Q: What is the target?

A: It is an addiction module antidote protein of the HigA family, from Nostoc, possibly just one domain of it. The binder is a nanobody aimed at a mostly helical patch of hydrophobic side chains, bordered by acidic residues and loops.

Q: Here is the target sequence: MRLPKYRPPTHPGEILVKDFLEPLGILPDELAQIIDIPNEQINKQHRITPSTALKLAELWGNSVDFWIKLQANWELYHTSQYQSI

And here is the starting nanobody: DVQLQASGGGSVQAGGSLRLSCVASQNIDSFNIAGWYRQVPGSQRERVALIIRGRFLYAGSVEGRFTISRDNAKNSIYLQMNNLKPEDSAVYYCRANGHGPYWGQGTQVTVSS

A model of the two together, with the target as the first chain:
Amino acid sequence: MRLPKYRPPTHPGEILVKDFLEPLGILPDELAQIIDIPNEQINKQHRITPSTALKLAELWGNSVDFWIKLQANWELYHTSQYQSI
Amino acid sequence: DVQLQASGGGSVQAGGSLRLSCVASQNIDSFNIAGWYRQVPGSQRERVALIIRGRFLYAGSVEGRFTISRDNAKNSIYLQMNNLKPEDSAVYYCRANGHGPYWGQGTQVTVSS
């Protein structure tokens, strides 16, 4: 029996854009203005900070833990990749 | 888990008005997101109007003619459509809360010249 390959987690910025913004028809720059953060913090590659996570959770009515765990899982994966070098 | 029922569509002559309604199955007071979208067969669904965190966003083609509003006491979201044009003909869908794939049933708007 073959086990599936380990998959890297999707970047939390990509989840935000593809699963949240695109269904609403909102551009990243529009979201940044709506929640009062710098535009460069809303893109597929940018880290979701704890303060941004609070604002996203308030906006969508989901838990802050959802955003925090997405970012932490991505960072843990990439930290483990550096240590294996 | 929130179910949304859109209604108020119909046939109208160009220059006319319609008011669409969307009733939620549960209280929407805490929702920061309420919107209307439309789709013509064979085209992508487009955003028409959106309330998001107290801000109002409209498609350029409807700005000044359409007004989105909500009435939390009635768990309802409205779209007032004035000065309707044939290009406004589409199935209209409502949405509240920003995440989730389900659109529900829409309401047909047909504008004849």

How do they meet?

A: Every structure and binding effect here is a prediction from assessing modelled interfaces, not a measurement. Numbering runs sequentially along each chain, without an antibody scheme.

The binder's CDR1 and CDR2 lie against target L24, I26, I34, L59 and W60, while CDR3 reaches target F20. From the framework, binder Y37 hydrogen-bonds to the backbone of target L24. Binder R47 does the same with target G25 and forms a salt bridge with target E30.

Q: With that as the working design, what does H99R in CDR3 do?

A: It is predicted to be deleterious. Binder H99 packs against target F20, whereas the arginine variant has no reliable pose. A long, charged chain may be a poor substitute for a compact ring beside an aromatic residue. H99 stays.

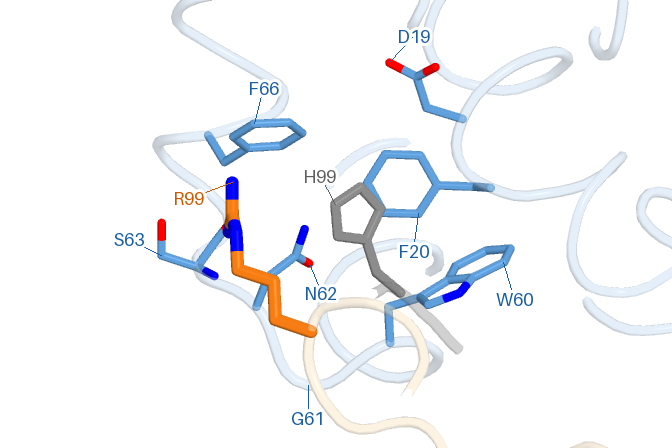
H99R laid onto the earlier pose near target D19, F20 and W60, with the old side chain gray, the new one orange and target residues blue. Throughout, dashed lines are the polar contacts of just the one model drawn; the text counts only contacts that most of the models share.

Q: What about I33F+L57W, in CDR1 and CDR2?

A: The pair scores below the working design and is dropped. Binder I33 nestles against target L24, L59 and W60, while binder L57 only grazes target I34. With both aromatics, the placement becomes uncertain. Crowding is plausible, but neither mutation can be blamed individually.

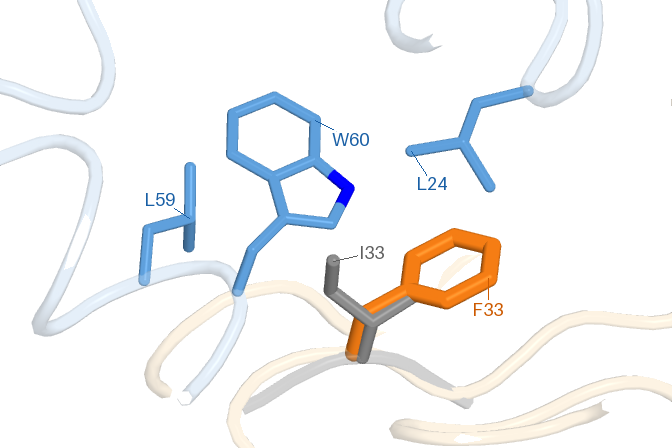
I33F laid onto the earlier pose beside target L24, L59 and W60.

Q: And N32D in CDR1?

A: That is a predicted loss. Binder N32 rests on target L59 and hydrogen-bonds to the backbone of target E58 and L59. The variant has no dependable pose. Aspartate keeps the shape but loses the side-chain hydrogen-bond donor and puts a negative charge near E58, either of which could explain it. N32 is retained.

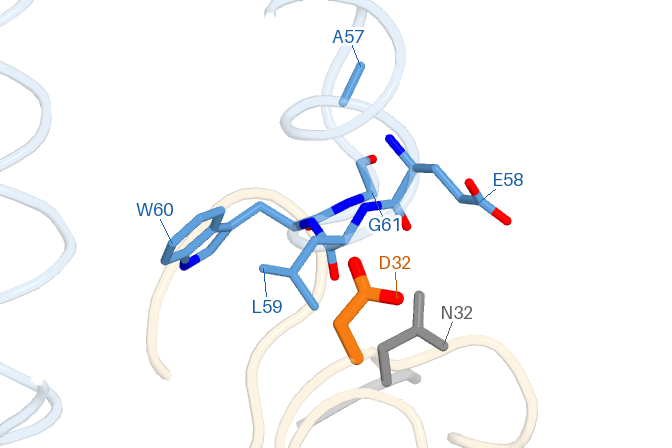
N32D laid onto the earlier pose near target E58, L59 and W60.

Q: How does L50Y in CDR2 fare?

A: It scores below the working design. Binder L50 sits against target I26, and with tyrosine the model cannot place the binder with confidence. The larger ring may not fit there, so it is not adopted.

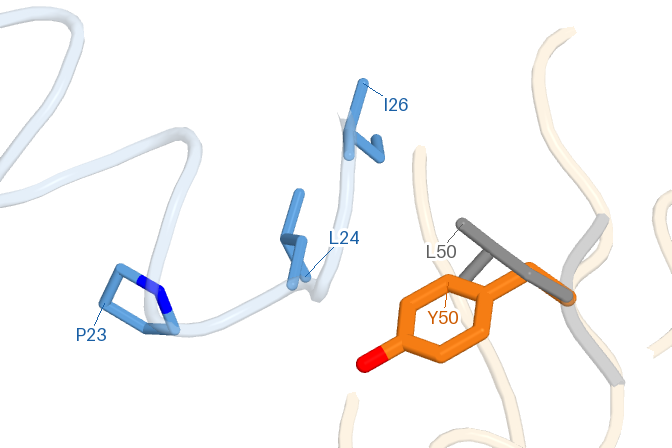
L50Y laid onto the earlier pose by target P23, L24 and I26.

Q: What happens with L50G?

A: It is predicted to be neutral. Glycine has no lasting contact with target I26, but binder I52 picks that residue up, and binder W103 meets target P23. Meanwhile I52 leaves target L59, and binder R55 loses its hydrogen bond to the target Q33 backbone. These exchanges may cancel, suggesting that position 50 tolerates a gap better than extra bulk. L50 remains.

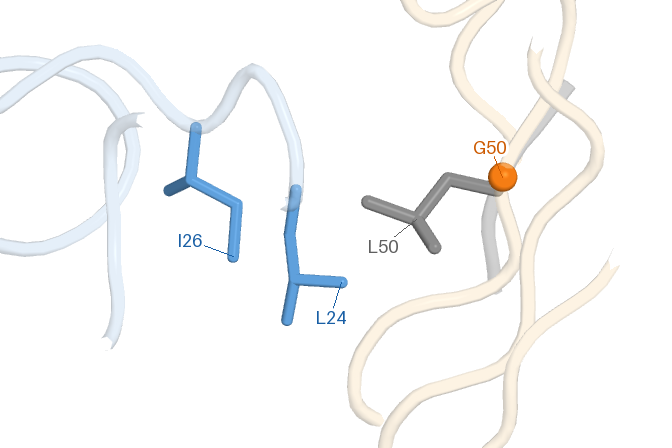
L50G beside target L24 and I26.

Q: What does N97A do in CDR3?

A: It brings a predicted gain. Binder N97 only brushes target W60, whereas alanine packs against it. A methyl group probably suits that aromatic surface better than an amide in this pose. Although binder R55 loses its hydrogen bond to the target Q33 backbone, this variant becomes the working design.

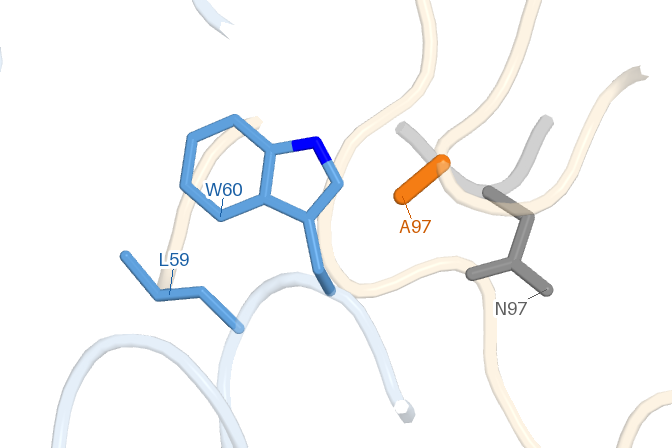
N97A near target L59 and W60.

Q: And next door, A96M?

A: It scores about level with the working design. Binder A96 lightly touches target L24, and methionine finds no persistent partner, though binder I33 gains a contact with target I26. The added length seems to go unused, and A96 stays.

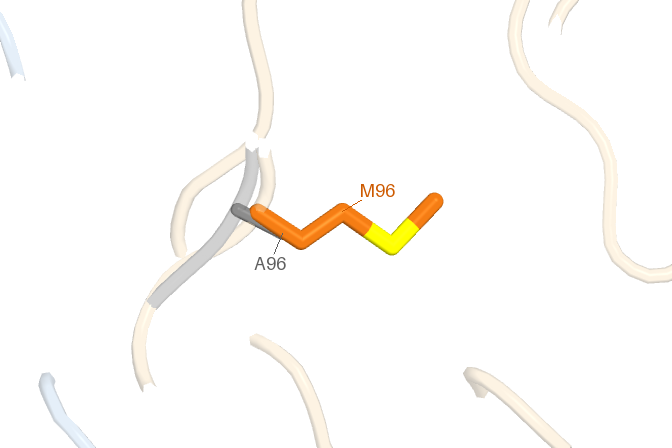
A96M, with no target residue close enough to be drawn.

Q: What about I52R+A97M?

A: The predicted loss is large. Binder I52, in CDR2, lies against target I34 and L59, and binder A97 against target W60. No trustworthy pose emerges once both are replaced. Arginine brings charge to a hydrophobic patch and methionine needs more room than alanine, but their effects cannot be separated. Both are discarded.

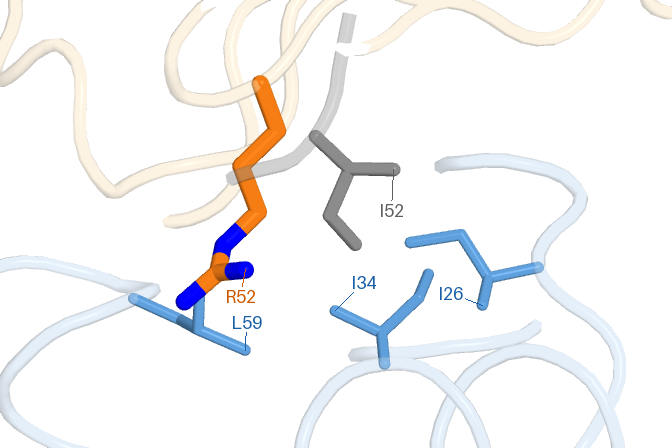
I52R laid onto the earlier pose among target I26, I34 and L59.

Q: How does I33W do?

A: It scores far below the working design and is set aside. The isoleucine's fit against target L24, L59 and W60 gives way to an uncertain pose. Tryptophan is largely hydrophobic too, so its bulk and rigid shape are the likelier problem.

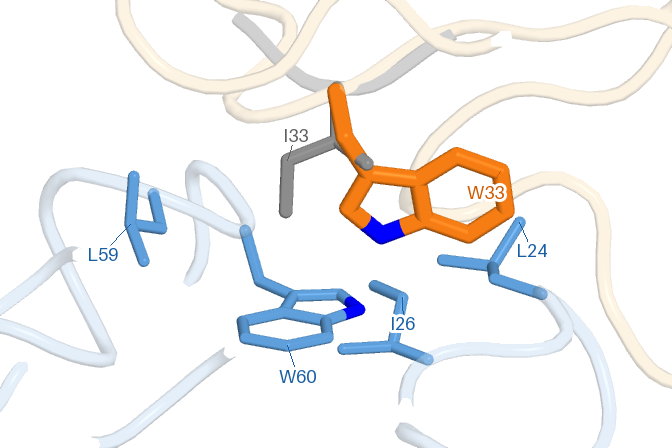
I33W laid onto the earlier pose among target L24, I26, L59 and W60.

Q: And I33M+G98V?

A: Together they are predicted to be deleterious. Binder M33 only skims target L24, giving up the isoleucine's close packing. In CDR3, binder V98 settles on target W60, where glycine has no stable contact. The new contact may not repay the lost ones, though neither mutation is isolated. The working design is unchanged.

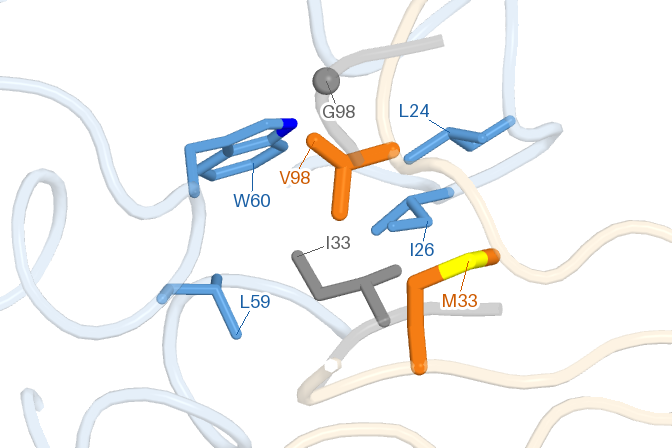
I33M+G98V near target L24, I26, L59 and W60.

Q: What does I52K do?

A: It gives a large predicted loss and is rejected. Isoleucine's contacts with target I34 and L59 are replaced by no convincing pose. Burying lysine's charge against those nonpolar residues is probably costly, which fits the result for the pair containing I52R.

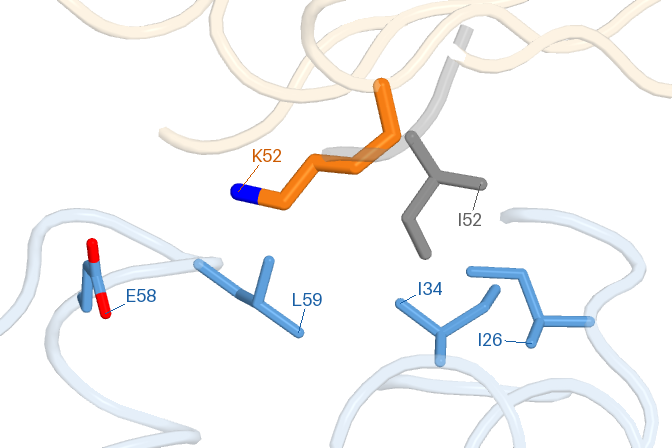
I52K laid onto the earlier pose near target I26, I34, E58 and L59.

Q: What about I33T?

A: It is predicted to be strongly deleterious. Threonine branches like isoleucine but offers a smaller, more polar surface to target L24, L59 and W60, and the binder's placement becomes unreliable. Taken with I33W, this suggests the position needs both the right size and a nonpolar character. I33 is kept.

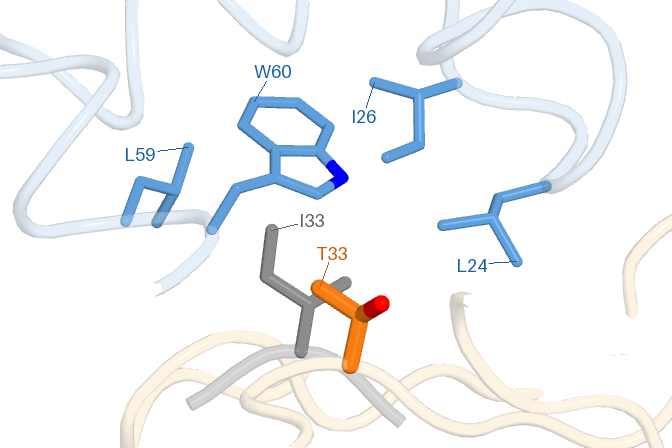
I33T beside target L24, I26, L59 and W60.

Q: How does I52F compare?

A: It scores below the working design, so I52 stays. Phenylalanine still packs on target I34 and L59, and binder L57 gains a contact with target E30. The contacts do not explain the loss, though a flat ring may fit less snugly than a branched chain.

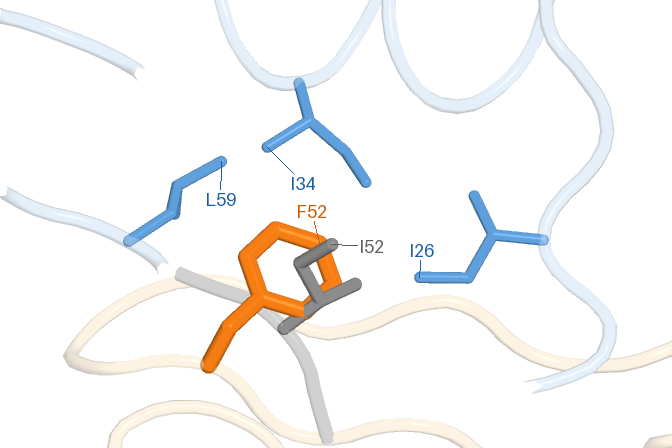
I52F among target I26, I34 and L59.

Q: What happens with N32F+R55Y, in CDR1 and CDR2?

A: The pair is predicted to be beneficial and becomes the working design. Binder N32 has been resting on target L59 and hydrogen-bonding to the target E58 backbone, while F32 packs on target W60 instead. Binder Y55 keeps the arginine's contact with target I34 and adds L59.

The pose also shifts. Binder I52 trades target I34 for W60, and binder I33 leaves target L59 and W60. Binder R53 gains a hydrogen bond to the target L59 backbone, and binder L57 reaches target I26. Aromatic rings plausibly cover this hydrophobic surface well, but the credit belongs to the pair and the rearrangement together.

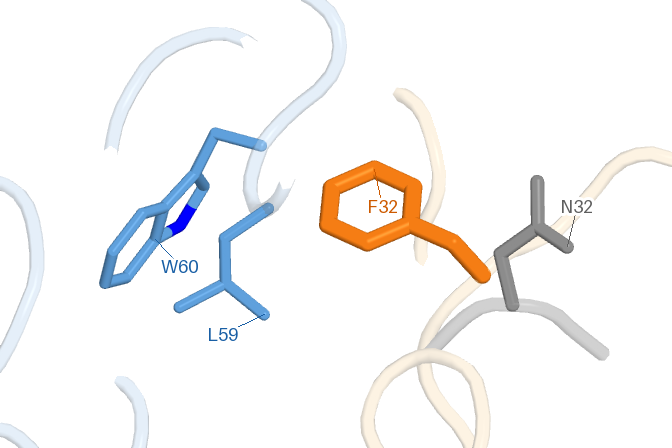
N32F near target L59 and W60, with the old binder laid onto the new pose.

Q: And I52L in that design?

A: It is a predicted loss. Leucine touches target L59 and W60 just as isoleucine does, so the contacts offer no explanation. The position of the branch may matter, and I52 is retained.

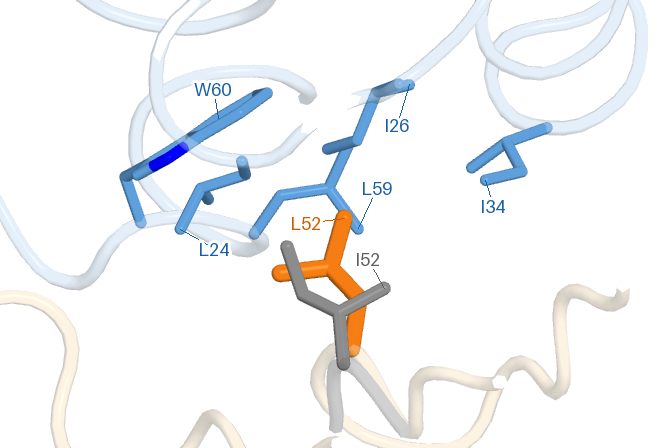
I52L amid target L24, I26, I34, L59 and W60.

Q: What does A97Q do?

A: It scores above the working design and is carried forward. Since the pose shift, binder A97 has had no consistent target contact, and glutamine just reaches target L24. So light a touch hardly accounts for the gain. It does suggest that alanine's earlier advantage depended on the earlier pose.

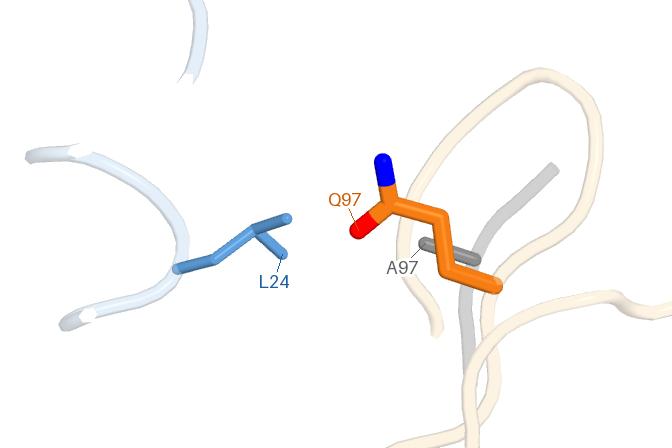
A97Q near target L24.

Q: How about L57I?

A: It is predicted to be deleterious, and L57 stays. Either side chain at this binder position packs on target I26, E30 and I34. The reason is not apparent from the contacts, although branching nearer the backbone could alter the fit.

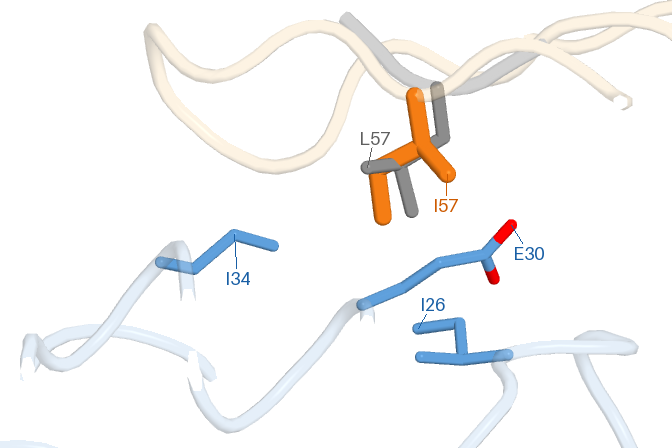
L57I beside target I26, E30 and I34.

Q: Which design comes out best overall?

A: The one carrying N32F+R55Y+N97Q relative to the start. It scores far above the starting nanobody, and its interface is predicted with confidence. Its sequence is: DVQLQASGGGSVQAGGSLRLSCVASQNIDSFFIAGWYRQVPGSQRERVALIIRGYFLYAGSVEGRFTISRDNAKNSIYLQMNNLKPEDSAVYYCRAQGHGPYWGQGTQVTVSS

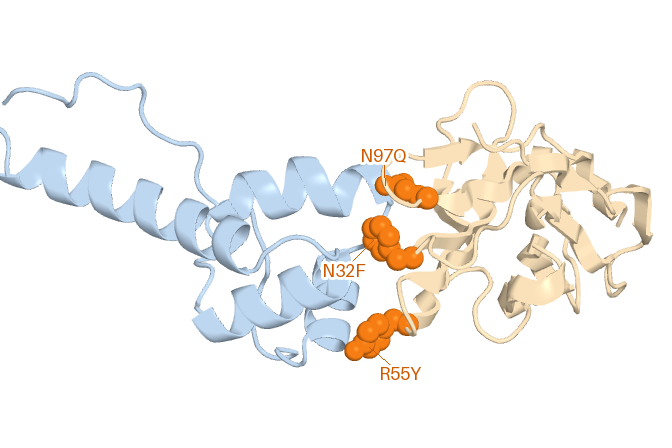
The whole final complex, with the target pale blue, the binder pale orange and the side chains that differ from the start as orange spheres.

Q: So what does this target want from a binder?

A: The predictions favor closely fitted hydrophobic cover. Binder F32 and Y55, supported as a pair, put aromatic rings on target W60 and on I34 and L59, respectively. Among the residues tried, isoleucine does best at binder 33, against target L24, and at binder 52, against L59 and W60. Leucine is preferred at binder 57, over target I26, E30 and I34. Binder L50 also covers I26, though it appears dispensable in the earlier pose, and glutamine is favored at binder 97 for unclear reasons.

Polar contacts surround that patch. Binder Y37 hydrogen-bonds to the target backbone at L24, R47 at G25, R53 at E58 and L59, and R95 at P23, while R47 also forms a salt bridge with target E30. None of these binder residues is mutated, so their importance is inferred from the modelled structure.

The predictions argue against positive charge at binder 52 or 99, aspartate at 32, bulky rings at 33, 50 or 52, and threonine at 33, all judged before the pose shift. In the shifted pose, even swapping leucine and isoleucine at 52 or 57 is a predicted loss, so side-chain shape appears to matter as well as hydrophobicity.